An asparagine on a helix near the end of the target's chain offered its amide as a hydrogen-bonding partner, beside a small hydrophobic patch ringed mostly by acidic residues. The target was a STAS/SEC14 domain-containing protein from Planococcaceae, and the binder was an 85-residue minibinder. Every structure and every change in binding described here was computed, not measured.

Target sequence: MLSIVPSKDVETIAIEFEGAVTHEDAMKVDKIIQDKYVDKGQFNIYAIISEEKGASFEGLEESMRMHTEAWDHFHKFAVISSNHGEEQLVEMKRLLPNIEVKYFTLDEMNDAWEWIQE

Starting binder sequence: SEEEKEIFIELLKKMKEVFPPRSDAVDFVELRVNGGDKVEEYLDKLKEIVEKQMKTEKYKNNPEAIEFKEEFDKTYEKLKKMANQ

The two are predicted to dock like this:
Amino acid sequence: MLSIVPSKDVETIAIEFEGAVTHEDAMKVDKIIQDKYVDKGQFNIYAIISEEKGASFEGLEESMRMHTEAWDHFHKFAVISSNHGEEQLVEMKRLLPNIEVKYFTLDEMNDAWEWIQE
Amino acid sequence: SEEEKEIFIELLKKMKEVFPPRSDAVDFVELRVNGGDKVEEYLDKLKEIVEKQMKTEKYKNNPEAIEFKEEFDKTYEKLKKMANQ
């Protein structure tokens, strides 16, 4: 389940989810991108993920394949998770080779915002 | 319990004042506990954050941080005892 949460930065979509991002969850993100960021330059994502299972981005990867032009504007991906899952990022980096991705732990949530706004 | 929750939320508010660079983590924990998560799920995580901050040059000799650490440790033990009932 994915929720949109308050963001500190107008160019950044802040989300929270547990477990895998489903196709239905990714549609929530797609709508925001289409409504606010298409034709407007770069956007970022700040994602808070459940500690229990780590990140699975399958639904977002499906969206990236379907909506390539919109996702080409995706610049920085800050992932808040206690599980460092570099394997989980391989497909995303293949689909979007120019994105900058960084994992942060829960205690580093402020540091993630600083990084996004660099 | 509601008593545990009330004690914990008050501790979070003080922690946020003492360690502003960790404020987002504190806010997240408060949101989760107010949403029904158990205090025990986060108590050790907060202890790790406090201990890590107290090792930094910014806070290890800071009187306000030292005073909070003492209060945190007392509250931590109190909440641990309440959780075992």
């Amino acid at each position: 389940m994915l929720s949109i949460v308050p963001s500190k930065d107008v160019e950044t979509i802040a989300i929270e989810f547990e477990g895998a991002v489903t196709h239905e969850d990714a549609m929530k993100v797609d709508k925001i991108i289409q409504d606010k960021y298409v034709d407007k330059g770069q956007f970022n994502i700040y994602a808070i993920i459940s500690e229990e299972k780590g990140a699975s981005f399958e639904g977002l990867e499906e969206s990236m394949r379907m909506h390539t032009e919109a996702w080409d504007h995706f610049h920085k991906f800050a992932v808040i998770s206690s599980n460092h899952g570099e394997e989980q990022l391989v497909e995303m980096k293949r689909l979007l080779p120019n994105i900058e991705v960084k994992y942060f732990t829960l205690d580093e949530m402020n540091d993630a915002w600083e990084w996004i706004q660099e | 319990s509601e008593e545990e929750k009330e004690i914990f939320i008050e501790l979070l508010k003080k922690m946020k004042e003492v360690f502003p660079p960790r404020s987002d983590a504190v806010d997240f924990v408060e949101l989760r506990v107010n949403g029904g998560d158990k205090v025990e799920e986060y108590l050790d995580k907060l202890k790790e954050i406090v201990e890590k901050q107290m090792k930094t040059e910014k806070y290890k000799n800071n009187p306000e941080a030292i005073e909070f650490k003492e209060e945190f440790d007392k509250t931590y033990e109190k909440l641990k005892k309440m959780a075992n009932q």

In the starting model, binder S23 and D24 met that asparagine, target N110, from the beginning of helix 2. Binder A25 and F28 covered the patch formed by target I48, L106 and M109, with salt bridges around the edge. Each step made one or two swaps in the current lead, the best design up to that point.

The first step was D24Y. Binder D24 formed a salt bridge with target K8, rested against M109 and N110, and hydrogen-bonded to N110 through both backbone and side chain. The D24Y variant was predicted to lose much of its affinity and was set aside. It could not be placed reliably on the target, but a bulky, neutral ring plausibly made a poor substitute for a compact carboxylate beside a lysine.

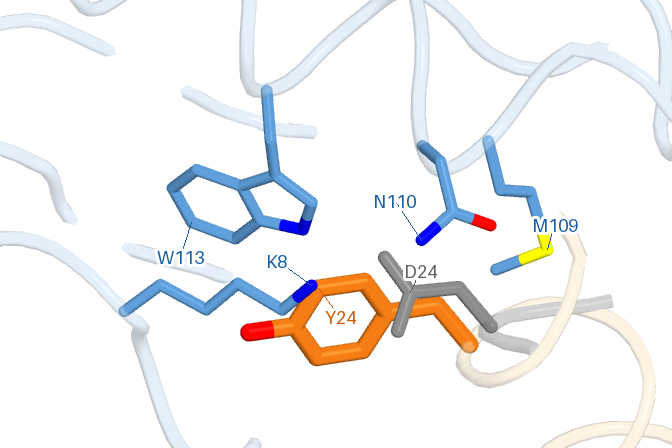
D24Y laid onto the lead's pose, with the old side chain in gray, the new one in orange and target K8, M109, N110 and W113 in blue. Dashes in these pictures mark polar contacts in a single prediction; the text follows the consensus of the predictions, so the two can differ.

The second step paired P21L, in the loop before helix 2, with V29W, in the helix itself. Binder P21 only grazed target N110, as V29 did target L106. After these swaps, the binder was expected to bind far more loosely, and no dependable arrangement emerged. A slacker loop or crowding by tryptophan could have been responsible.

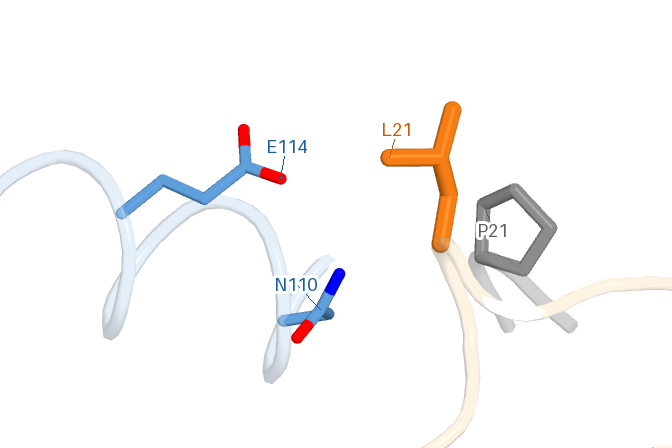
P21L with target N110 and E114.

Next came S23E with D24V. Both original residues hydrogen-bonded to target N110, and D24 also paired with target K8. The predicted interface was far worse than that of the current lead, and its geometry was uncertain. Valine cannot hydrogen-bond through its side chain, and glutamate brings negative charge toward an acidic surface, so either swap may have hurt.

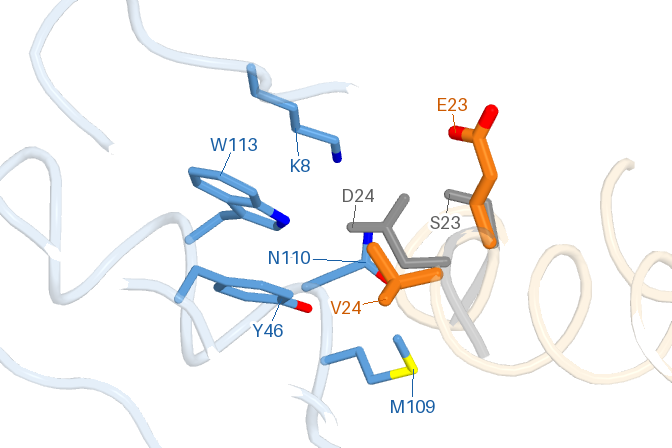
S23E and D24V overlaid on the lead's pose, with target K8, Y46, M109, N110 and W113.

The fourth step, R32E, reversed the charge of a helix 2 residue that formed a salt bridge with target E16. This variant suffered a large loss of computed affinity. Its contacts could not be trusted, but attraction to the target's glutamate had probably turned into repulsion.

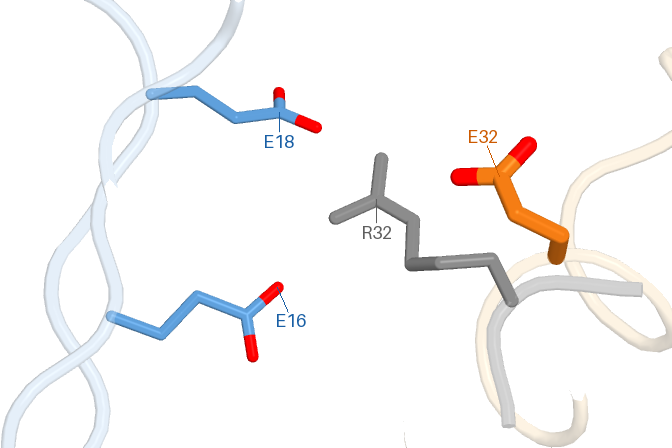
R32E laid onto the lead's pose, beside target E16 and E18.

R22P changed a loop arginine that hydrogen-bonded to the backbone of target D107 and paired with target D111. After the swap, modelled binding was far looser, with no well-defined placement. Proline restricts the backbone and has little reach, so it may have bent the loop while offering D107 little in return.

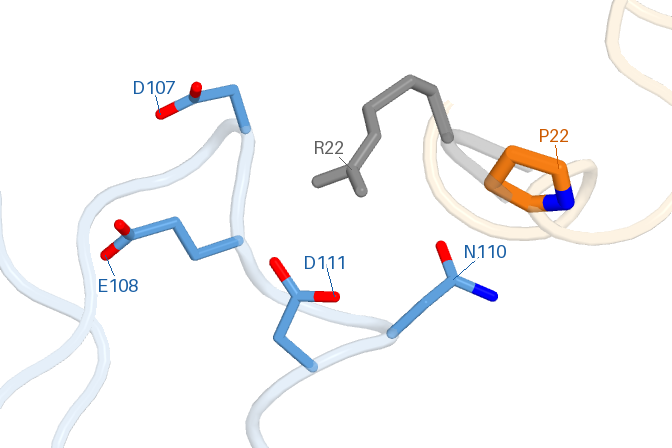
R22P overlaid on the lead's pose, with target D107, E108, N110 and D111.

The sixth step, P20F, replaced a proline in the same loop that only brushed target N110. The computed interface fell far below that of the current lead, and the binder's position was unresolved. So faint a contact did not explain the result; the proline may have mattered for the shape of the loop.

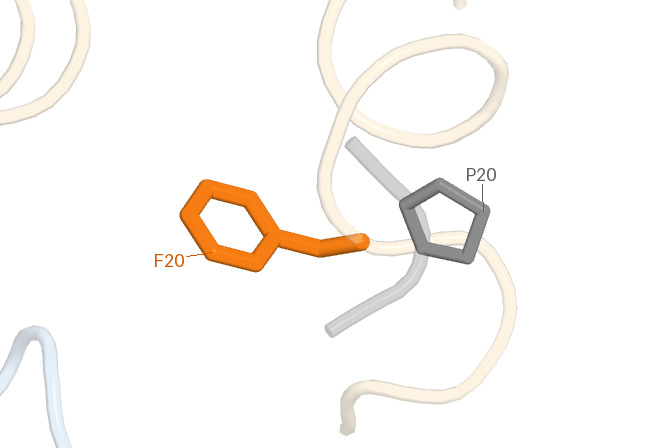
P20F laid onto the lead's pose, with no target residue near enough to draw.

D24N exchanged the carboxylate that met target K8 and N110 for an amide of nearly the same size. The variant was predicted to lose affinity heavily and gave no reliable complex. Because the shape changed so little, the result suggested that negative charge itself mattered here, presumably for pairing with the lysine.

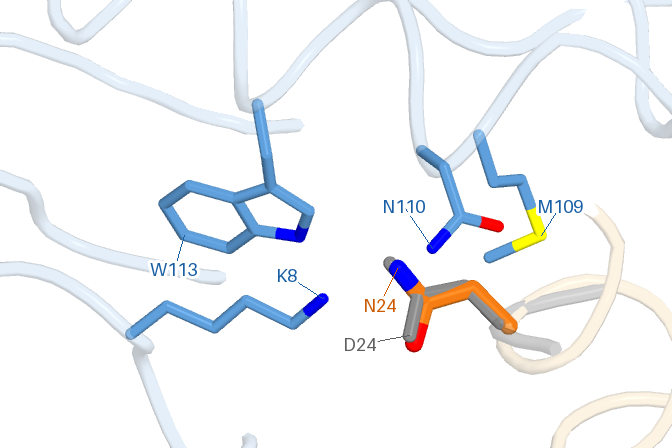
D24N overlaid on the lead's pose, with target K8, M109, N110 and W113.

The eighth step combined R22L with F28I. Binder R22 engaged target D107 and D111, while binder F28 lay across target I48, L106 and M109. After both swaps, the binder was expected to hold far more loosely, so the starting design remained the lead. No trustworthy contacts emerged. Isoleucine might cover the patch less fully than an aromatic ring, but this step alone could not divide the blame.

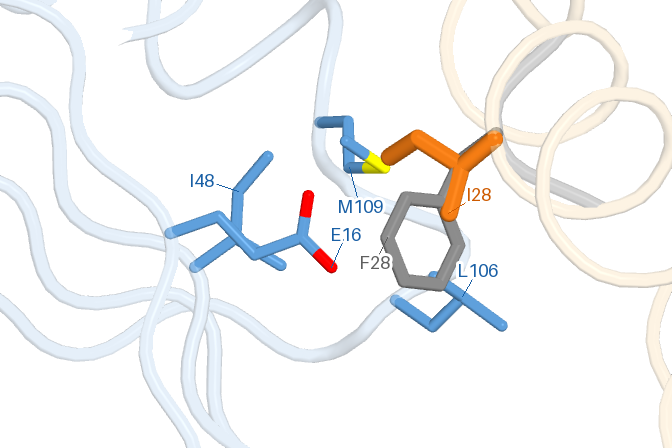
F28I laid onto the lead's pose, with target E16, I48, L106 and M109.

L31R altered a helix 2 leucine that had no lasting contact with the target. The predicted interface was better than that of the current lead, and the swap was carried forward. The new R31 formed a salt bridge with target E16, and binder K45 came to rest against target L106. A long, positive side chain apparently reached an acidic partner that leucine could not use.

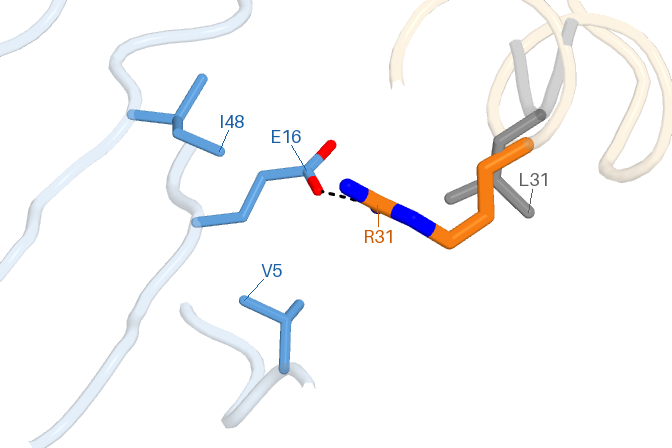
L31R with target V5, E16 and I48.

The tenth step made R31A and I49T together. Binder R31 paired with target E16, and I49, in helix 3, leaned on target D107. The variant lost a great deal of predicted affinity and could not be positioned with confidence. Alanine could not keep the salt bridge, and threonine offered less nonpolar surface, so both may have contributed.

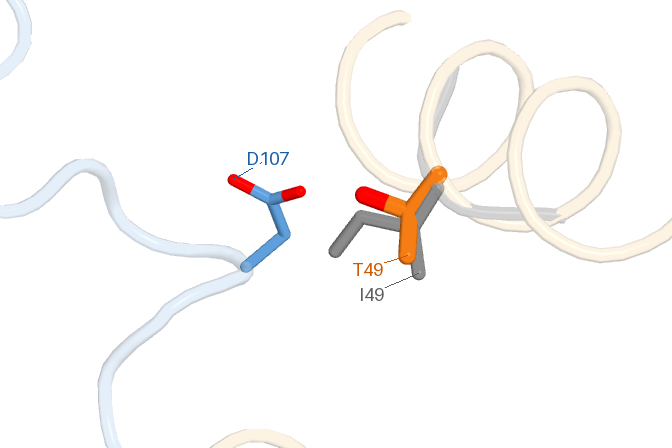
I49T overlaid on the lead's pose, beside target D107.

R22L was then tried alone. In the current lead, binder R22 lay against target D107, hydrogen-bonded to its backbone and paired with target D111. After R22L, the binder was predicted to bind tighter, and it became the lead. L22 kept only the packing against D107. Binder I49 gained a contact with target L106 as binder K45 lost one, and binder D24 gave up its side-chain hydrogen bond to target N110.

These contacts did not readily explain the gain, though packing may have mattered more than charge at position 22. The result also made F28I the likelier culprit in the eighth step, with the caveat that the earlier variant lacked R31.

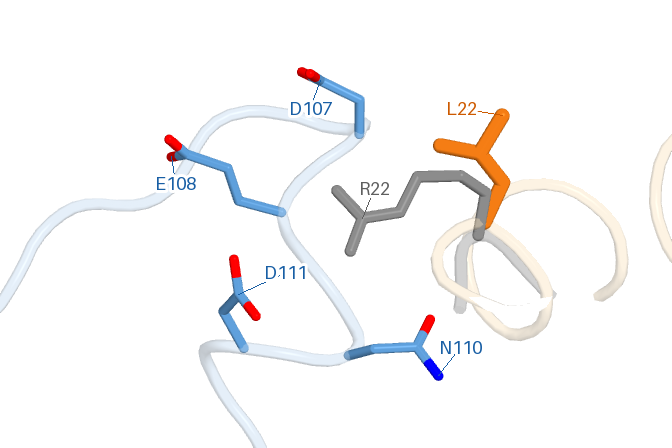
R22L with target D107, E108, N110 and D111.

The twelfth step joined L22F to D24R. Binder L22 rested on target D107, while D24 still met target K8, M109 and N110. The modelled interface was far poorer than that of the current lead, with no convincing placement. Arginine beside the target's lysine would be expected to repel it, although the larger ring at position 22 could also have interfered.

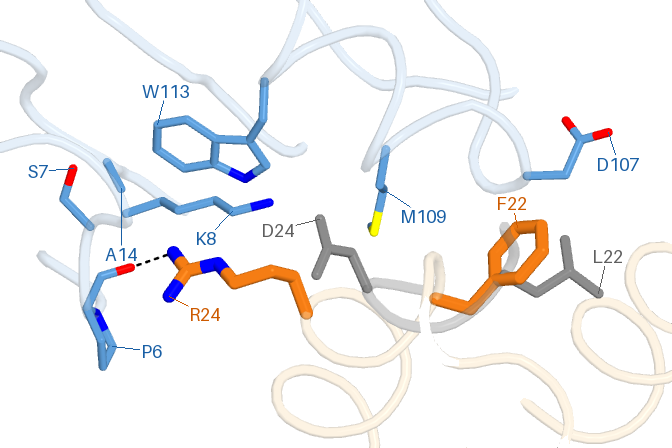
L22F and D24R with target residues including K8, D107, M109 and W113.

K16V changed a helix 1 lysine that made no persistent contact with the target. The variant roughly kept its predicted affinity, and the lead stayed as it was. Valine did not engage the target either. Elsewhere, binder R32 settled against target E16, and binder S23 lost its backbone hydrogen bond to target N110. Position 16 probably lay too far from the interface to matter much.

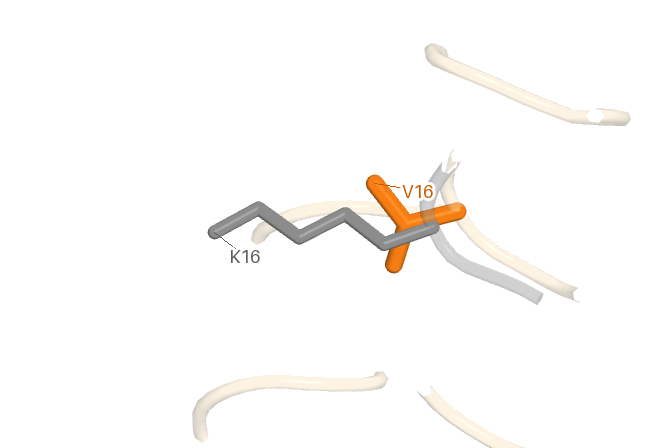
K16V, with no target residue near enough to draw.

The fourteenth step, R31W, put an aromatic side chain in place of an arginine paired with target E16. After the swap, the binder was expected to bind more loosely, so R31 stayed. Tryptophan lay against target V5 and P6, and binder D24 added packing against target K8. The new nonpolar contacts apparently did not repay the lost salt bridge.

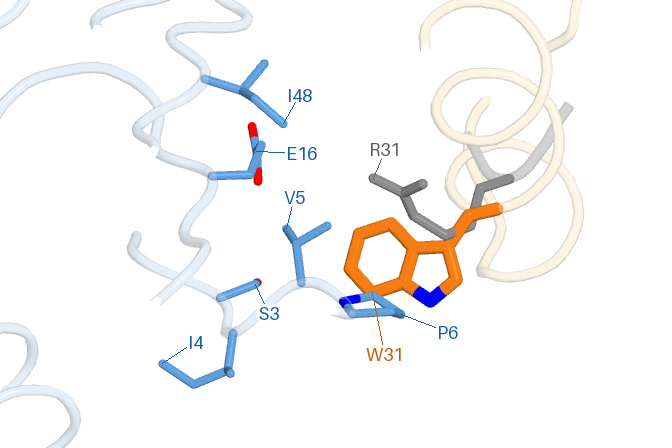
R31W with target S3, I4, V5, P6, E16 and I48.

A25S and I49R followed as a pair. Binder A25 sat against target L106, and binder I49 touched both L106 and D107. The computed interface was far worse than that of the current lead. S25 hydrogen-bonded to the backbone of target L106 and touched D107, while R49 met D107 through packing, a salt bridge and a hydrogen bond to its backbone. Binder D24 regained its bond to target N110, but binder L22 and K52 both lost hold of target D107.

The new polar contacts may have displaced existing ones, and burying polar groups also costs them their bonds to water. Neither swap could be singled out.

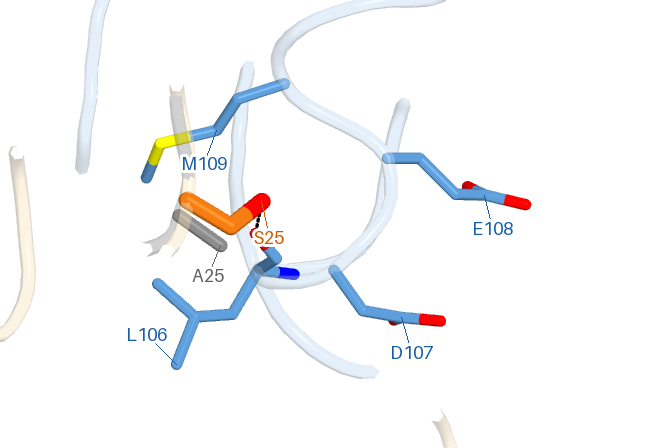
A25S with target L106, D107, E108 and M109.

The sixteenth step brought P21K together with E41R. Binder P21 only skimmed target D107 and N110, and E41, in helix 3, had no stable partner on the target. The variant gained predicted affinity, and both swaps passed into the lead. K21 remained as marginal as the proline, whereas R41 hydrogen-bonded to the backbone of target S50 and formed a salt bridge with target E51. The contacts pointed toward E41R, but neither swap was tested alone, and both made the binder more positive near an acidic surface.

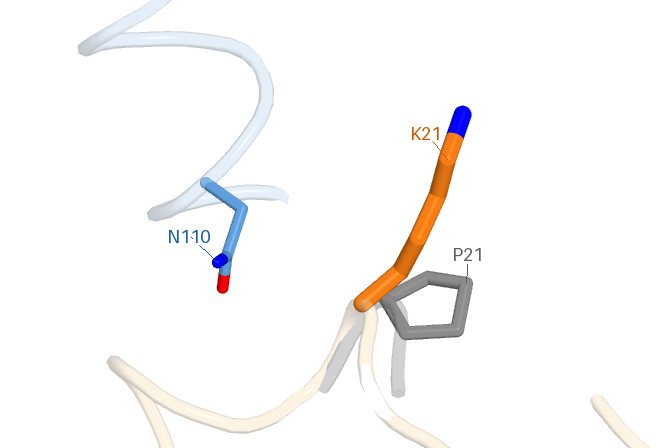
P21K beside target N110.

L22S placed a small polar residue where leucine had rested on target D107. After this swap, predicted binding was much looser, and leucine was retained. Serine no longer packed against D107 and only grazed target N110. This supported the idea that the position needed a side chain with enough nonpolar length to lie along the target.

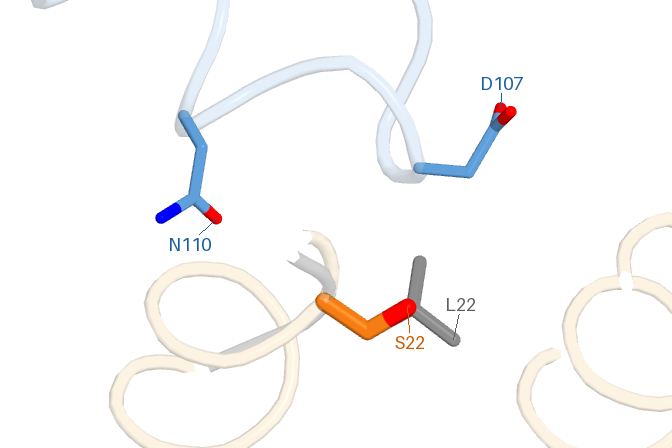
L22S with target D107 and N110.

The eighteenth step was D24F. In the current lead, binder D24 paired with target K8, touched M109 and N110, and again hydrogen-bonded to N110 through backbone and side chain. The predicted interface was far worse than that of the lead. F24 packed against target K8, M109, N110 and W113 and kept the backbone hydrogen bond, but the salt bridge and side-chain hydrogen bond were gone. Binder R41 shifted to target E52 and the side chain of S50, while binder K45 took over target E51. Broader packing seemingly could not replace the carboxylate, in keeping with the other swaps at this position.

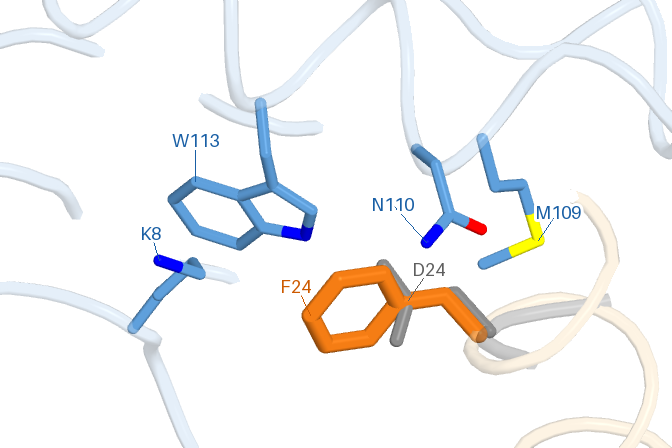
D24F with target K8, M109, N110 and W113.

The best design overall was the lead from the sixteenth step, carrying P21K, R22L, L31R and E41R. It was predicted to bind far better than the start, and its interface was modelled with confidence.

Final binder sequence: SEEEKEIFIELLKKMKEVFPKLSDAVDFVERRVNGGDKVERYLDKLKEIVEKQMKTEKYKNNPEAIEFKEEFDKTYEKLKKMANQ

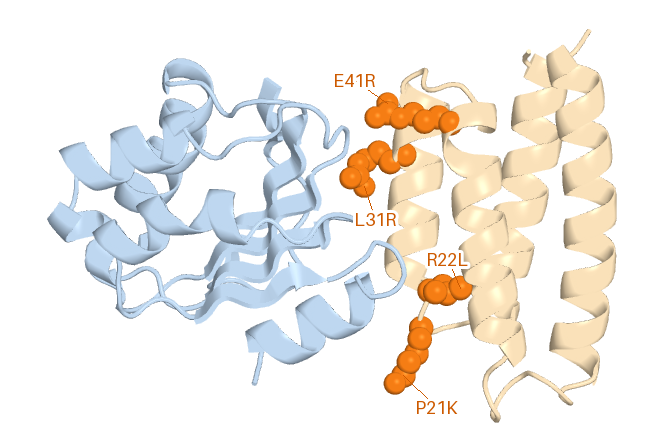
The whole final complex, with the target in pale blue, the binder in pale orange and the side chains that differ from the start as orange spheres.

Against this target, the predictions favored a binder anchored by aspartate at position 24, which paired with target K8 and joined binder S23 in hydrogen-bonding to target N110. Beside that anchor, they favored nonpolar packing, with leucine at position 22 against target D107. Binder A25, F28 and I49 together covered target I48, L106, D107 and M109, although those binder positions were only ever changed in paired swaps. Around the rim, the preferred design used long, positive side chains: R31 and R32 for target E16, R32 also for E18, R41 for target E51, and the unvaried K52 for target D107.

The predictions argued against replacing binder D24, even with asparagine, against an acid facing target E16, and against serine or proline at position 22. They also favored leaving binder P20 in place despite its faint contact, and they did not reward trading the salt bridge at position 24 or 31 for aromatic bulk.